Designing a minibinder against Endonuclease V

The target is Endonuclease V from Myxococcia, possibly a single domain of the protein. Its site consists of an exposed beta strand, the loop leading into it and neighbouring helices.

Target sequence: MAITDVAYFDGAAFSSRVLAASWEAQFPAEVRVVLRTPAEPYVPGDFWRRELPSLLQVLEGDAPDVIVVDGYVWLDDAGRKGLGAHLHEALGFPVVGIAKTAFAGSAHARAVLRGGSVLPLYVTSVGLPLDEAADRVLAMHGPHRLPTLVSLADRAARSGVVQP

The starting minibinder has 77 residues: MARAEIKSFTHDPETGTVTATIRVHGGDPEEFQRSFEREAAKLLKSLPPEERALARRILDALLRALEELRELARRNR

Modelled complex:
């Protein structure tokens, strides 16, 4: 499985991809970081347009059984596509989205409570049943709200930011 | 046998793209760090001088992130 994240700093996009042998894995098998300069422009209302090129680049040559993204697969009850749905459309692999904030009107999201936190994670999916995706996210390694390897993907994306 | 392997570090000057790929094996954190530093030294020698500072900063930040994760994971086992 591939766990991904994108960070932006000084007009650059820094993307990460963490390969894990299982949903419950504590350690990564592989970590990849891509610095992309310039970052794609921000597009109001279509956030996926900025992130998708960076995700395609960091996933190049990969054939994971599932991709995890930071954000939503579906944005509303009508099935408006989010980042994860566009990624699935481009690559054909199952995608699970893990979002930290509720998106108004999203009926496709399942709330998951982890690590004793009162703040849920919001799970969406394509190519994998939502109930299964939610159970898998709940089972991911770690004692905190965010799974261990999701936190690694975040830190790896930010490690591409070079401070003078 | 190496506990960490730097599979690739590439710079495409046409796109301004830098890619770093690291394979991680389980095991002893000290073995991992020594393995990583050995691979990093080999990579830096192979790079043009103008790319070495950037490559060193990225590799050091990745090593720190992986060490923090492995340390957390050991305590929770």
């Amino acid at each position: 499985m591939a766990i991904t994240d994108v960070a932006y700093f000084d007009g650059a996009a820094f993307s990460s991809r963490v390969l894990a042998a299982s949903w419950e894995a504590q350690f990564p098998a592989e970590v990849r970081v891509v610095l992309r300069t310039p970052a794609e422009p921000y597009v109001p209302g279509d956030f996926w347009r900025r992130e998708l090129p960076s995700l395609l680049q960091v996933l190049e040559g990969d054939a994971p059984d599932v991709i995890v993204v930071d954000g939503y697969v579906w944005l509303d009850d009508a099935g408006r596509k989010g980042l994860g749905a566009h990624l699935h459309e481009a690559l054909g692999f199952p995608v699970v989205g893990i979002a930290k904030t509720a998106f108004a009107g999203s009926a496709h999201a399942r709330a998951v409570l982890r690590g004793g936190s009162v703040l849920p994670l919001y799970v969406t999916s394509v190519g994998l049943p939502l109930d299964e995706a939610a159970d898998r996210v709940l089972a991911m390694h770690g004692p905190h709200r965010l799974p261990t390897l999701v936190s690694l993907a975040d830190r790896a994306a930010r490690s591409g930011v070079v401070q003078p | 046998m190496a506990r960490a392997e730097i599979k690739s570090f590439t710079h495409d000057p046409e796109t301004g793209t830098v890619t770093a790929t690291i394979r991680v094996h389980g095991g002893d954190p000290e073995e991992f760090q020594r393995s990583f530093e050995r691979e990093a030294a080999k990579l830096l020698k192979s790079l043009p001088p103008e790319e070495r500072a950037l490559a060193r900063r990225i590799l050091d930040a990745l090593l720190r992130a992986l060490e923090e994760l492995r340390e957390l994971a050991r305590r929770n086992r």

The binder's second strand pairs with the backbone of target A29 through L35, while its second helix lies against the target helix bearing L152 and R155. All structures and outcomes here are computed, with no affinity measurements behind them. Each trial makes one or more swaps in the best design so far, called the incumbent.

Would T17I bind better or worse than the incumbent, given that this second-strand threonine hydrogen-bonds to target Q57? Neither: predicted binding is about the same, and the incumbent stays. Isoleucine rests against Q57, and binder N76 picks up target P143, so packing may offset the lost bond.

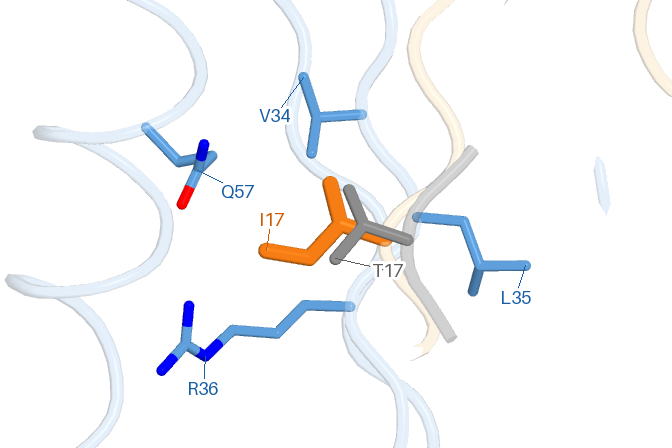
Binder swap T17I near target L35, R36 and Q57, with the old side chain gray, the new one orange and target residues blue. Throughout, dashed lines are the polar contacts of just the one model drawn; the text goes by what most predictions agree on, which may be fewer bonds.

Is T21L worth synthesizing for tighter binding? This strand threonine touches target E30 and R32 and hydrogen-bonds to the latter. No, it is predicted to bind worse and is dropped. The variant has no reliable modelled placement, so we can only suspect that the hydroxyl suits these charged neighbours better than a bulkier hydrocarbon does.

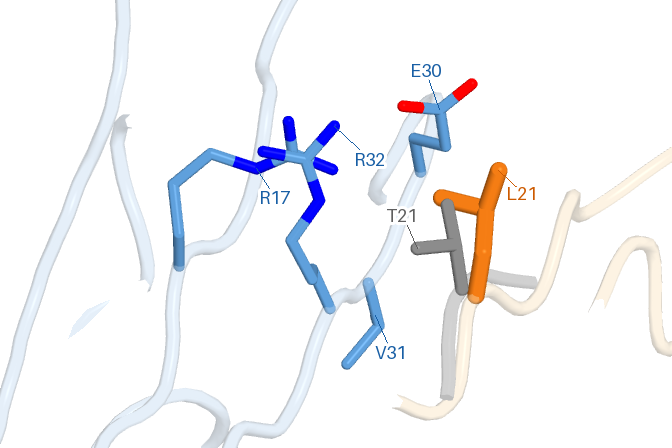
Binder swap T21L beside target E30 and R32.

Is it true that T17I, T19I and L62N together would impair recognition? On the binder's strand, T17 bonds to target Q57 and T19 lies against target R32 and V34; on its second helix, L62 meets target V33 and A156. True, predicted recognition suffers, and the set is discarded. No dependable pose emerges. Burying a polar asparagine among nonpolar side chains could be costly, but T19I may also be responsible.

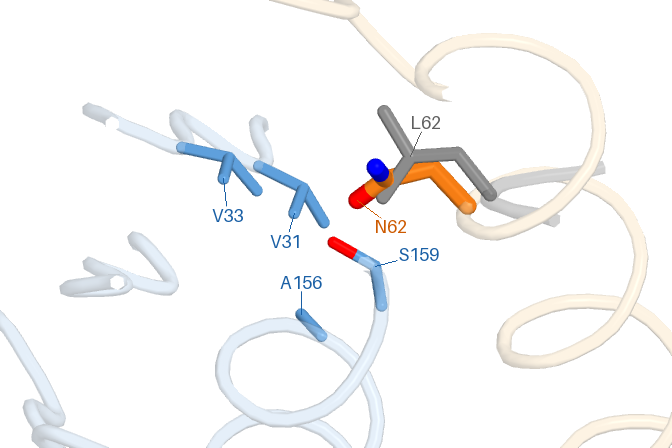
Binder swap L62N among target V31, V33, A156 and S159.

Would V18L, L66K and R70N together bind better or worse? Binder V18 pairs with and leans on target L35, while in the second helix L66 touches target L152 and R70 grazes target F27. The prediction is about even, so none is kept. L18 preserves both interactions with L35, whereas K66 and N70 make no lasting target contact. Shifts elsewhere, including binder I58 reaching target V33, may compensate.

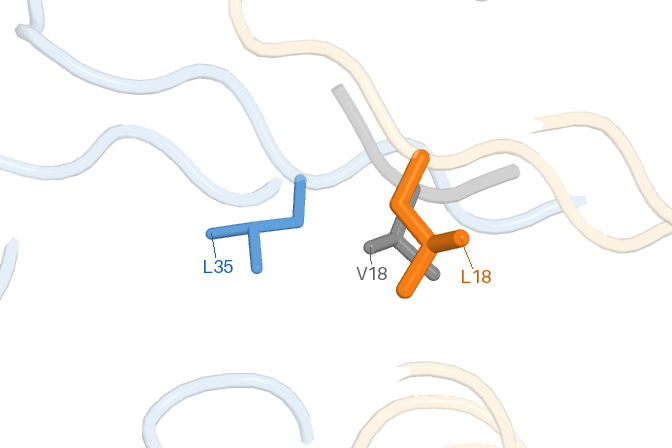
Binder swap V18L beside target L35.

Is G27E with A61G worth making, when the binder's loop glycine has no stable partner and its helical alanine touches target S159? Yes, predicted binding improves, and this becomes the incumbent. E27 lies against target F27, while G61 only brushes S159. Glutamate's methylene groups may give the aromatic ring a surface to rest on, though neither swap is tested alone.

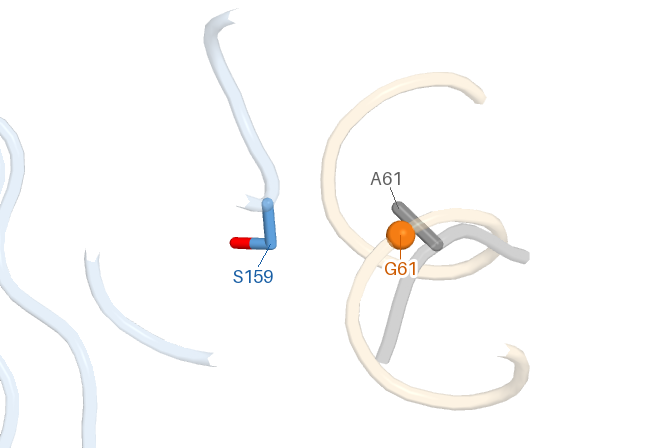
Binder swap A61G beside target S159.

Is it true that V18A, trimming the strand valine that pairs with and touches target L35, would impair recognition? Not true: computed recognition improves, and the swap is carried forward. Alanine keeps the backbone bond but gives up the packing. Binder I58 moves from target F14 to L35, and binder G16 gains a backbone bond with target T37. The smaller side chain may let the strands pair further, something not seen with leucine here.

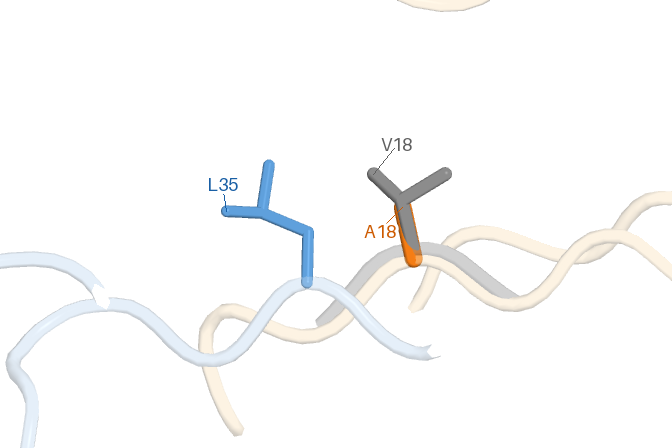
Binder swap V18A beside target L35.

Would A65G with L69A bind better or worse? In the binder's second helix, A65 touches target R155, and L69 touches target P28 and L152. Far worse, by prediction, and the incumbent stands. G65 scarcely reaches R155, A69 retains only L152, and packing on target R32 and L35 is reduced elsewhere. Lost bulk and a helix loosened by glycine are both plausible causes.

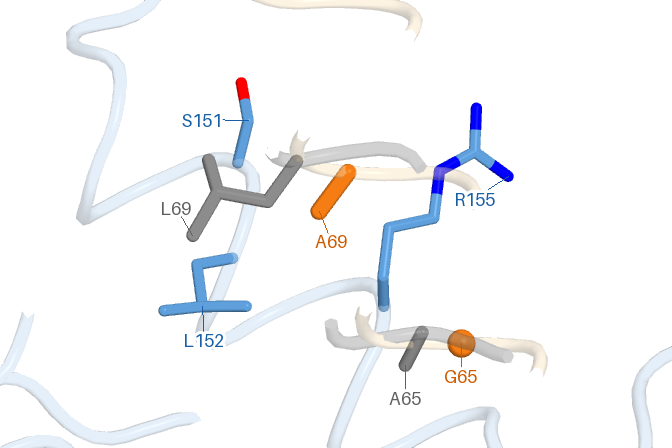
Binder swaps A65G and L69A near target S151, L152 and R155, with the old binder laid onto the new pose.

Is R23Q with E27R worth synthesizing, where strand residue R23 forms a salt bridge with target E30 and loop residue E27 meets target F27? No, the pair is expected to bind worse and is left behind. Q23 only skims target A29 and E30, and R27 hardly meets F27. Neutral glutamine cannot replace the charge pairing, a likely cost, although the loop swap may contribute.

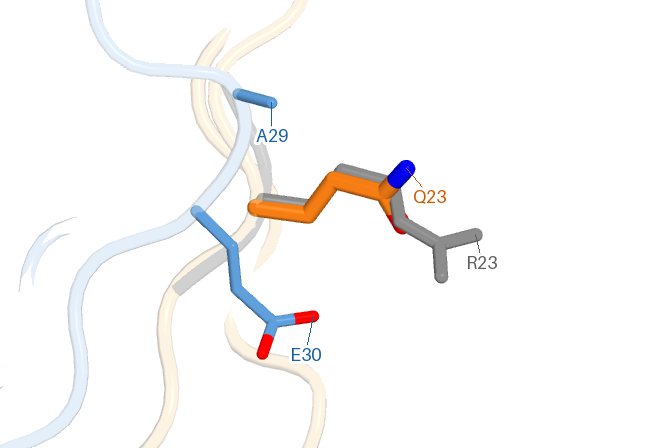
Binder swap R23Q near target A29 and E30.

Would E68F impair recognition, given that this second-helix glutamate forms a salt bridge with target R155? No, modelled recognition improves, making a new incumbent. Phenylalanine settles against target T148, S151, L152 and R155. Elsewhere, binder I22 and L62 gain packing on target V31, and binder F32 on target F27. Covering this helical surface, including arginine's hydrocarbon stem, probably repays the loss of a salt bridge that competes with water.

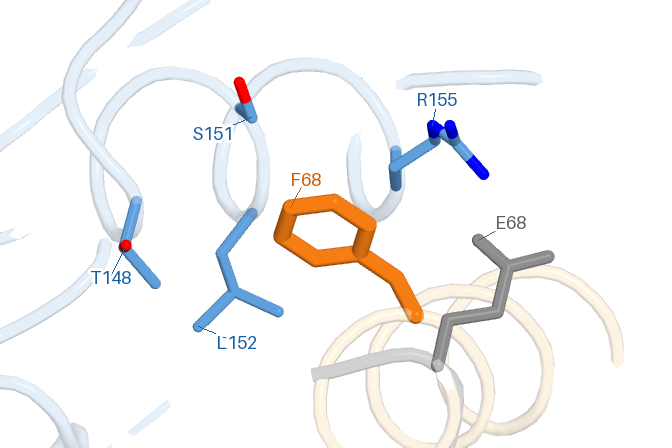
Binder swap E68F among target T148, S151, L152 and R155.

Would F32W, L54P and I58V together bind better or worse? F32, in the binder's first helix, touches target F27; in the second, L54 touches target L35, and I58 touches target V33 and L35. Better, the prediction says, and all three are kept. W32 and V58 retain their partners and P54 loses steady contact, while binder R57 reaches L35 and binder V24 rests on target A29. A broader ring or a repositioned helix could explain the gain, but the contributions cannot be separated.

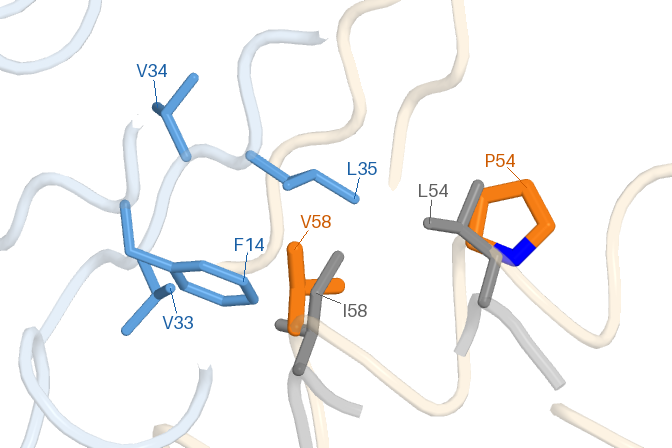
Binder swaps I58V and L54P near target F14, V33 and L35.

Is T17I worth making now that this strand threonine only grazes target L35 and Q57? Probably not: predicted binding looks unchanged, and threonine stays. Isoleucine lies against target R36 and Q57, but these contacts near the end of the paired strands may be too exposed to matter.

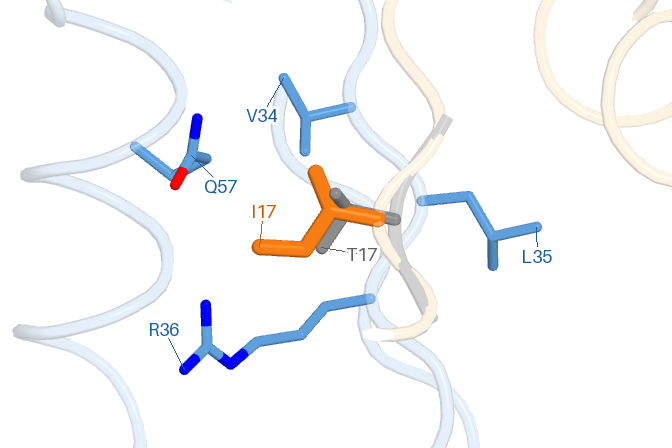
Binder swap T17I near target L35, R36 and Q57.

Is it true that L69Q would impair recognition, replacing the helical leucine that meets target P28 and L152? Not true: computed recognition holds steady, and the incumbent remains. Glutamine still touches L152 and hydrogen-bonds to the backbone of target Q26. Its length and polar tip apparently allow a fair trade for leucine's packing.

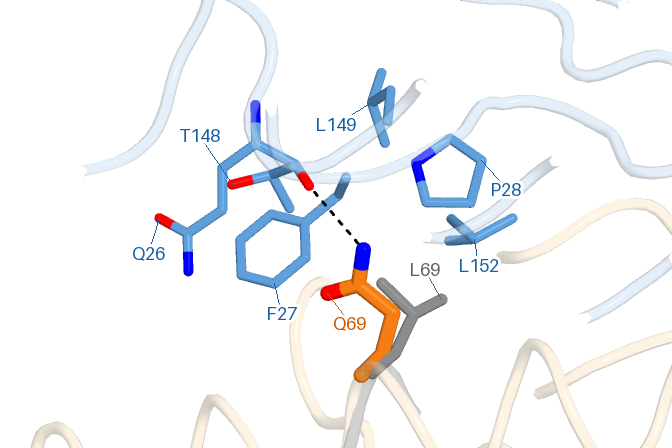
Binder swap L69Q near target Q26, P28 and L152.

Would A20E bind better or worse, where the strand alanine pairs backbone to backbone with target V33? It is predicted to bind worse and is dropped. The backbone bond survives, so the contacts do not explain the result. One possibility is that a charge is poorly accommodated beside the nonpolar valine.

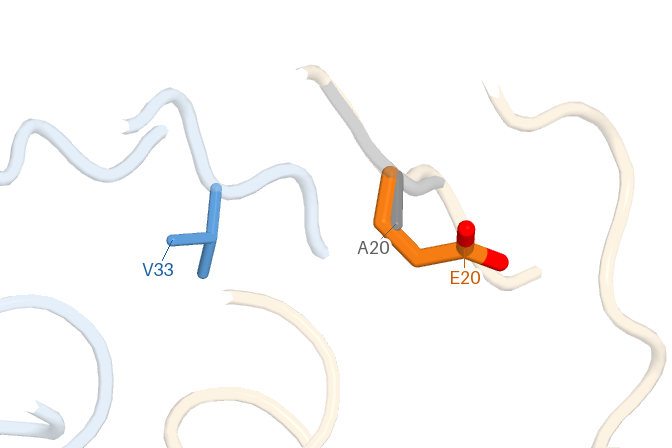
Binder swap A20E beside target V33.

Is H11Y with T17I worth synthesizing, when H11 on the binder's first strand has no regular target partner and T17 just brushes target L35 and Q57? Probably not: expected binding is much the same, and neither is adopted. Tyrosine finds no partner either, and isoleucine again meets target R36 and Q57 without evident benefit.

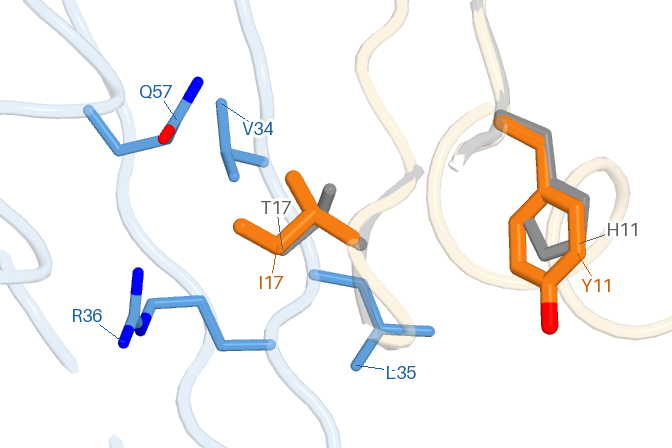
Binder swaps T17I and H11Y, with target L35, R36 and Q57.

Would E27D impair recognition by shortening the binder loop residue that rests on target F27? No, predicted recognition stays level, and glutamate is retained. Aspartate also reaches the ring, suggesting that either length serves.

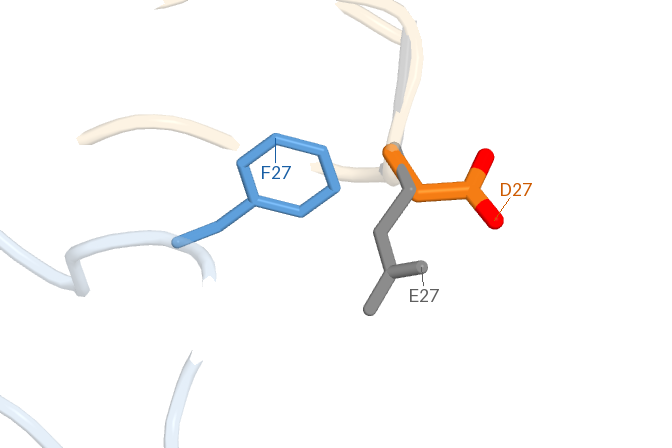
Binder swap E27D beside target F27.

The best design carries V18A, G27E, F32W, L54P, I58V, A61G and E68F. It is predicted to bind far better than the start, with a confidently modelled interface.

Its sequence: MARAEIKSFTHDPETGTATATIRVHGEDPEEWQRSFEREAAKLLKSLPPEERAPARRVLDGLLRALEFLRELARRNR

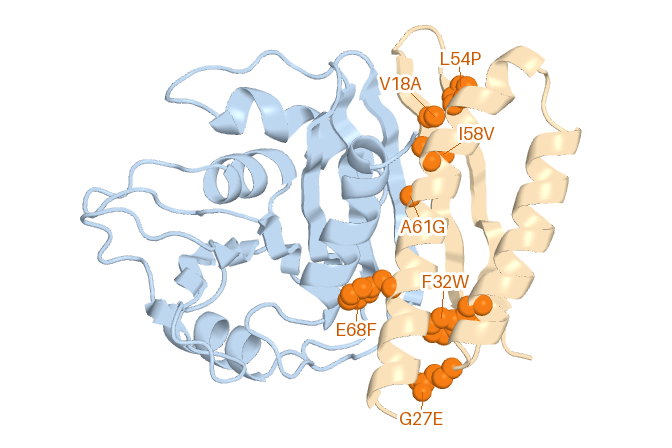
The whole final complex, with the target pale blue, the binder pale orange and side chains that differ from the start as orange spheres.

The predictions favor a binder whose strand pairs through G16, A18, A20, I22 and V24 with target T37, L35, V33, V31 and A29, respectively. Alanine suits binder positions 18 and 20. The target's charged residues call for polar partners, with binder T21 bonding to R32, and binder K7 and R23 bridging to E30.

Beside the strand, they favor packing: an aromatic ring at binder 68 against target L152 and R155, and nonpolar side chains at 58 and 62 over target V31, V33 and L35. The best model also covers target F27 with binder E27, P29 and W32. Aspartate is tolerated at binder 27 and glutamine at 69, while isoleucine at 17 adds no predicted benefit. The predictions discourage glutamate at binder 20 and leucine at 21. On the less certain evidence of combined swaps, they also argue against making 62 polar, removing the charge at 23 while reversing it at 27, and especially shrinking 65 and 69 together.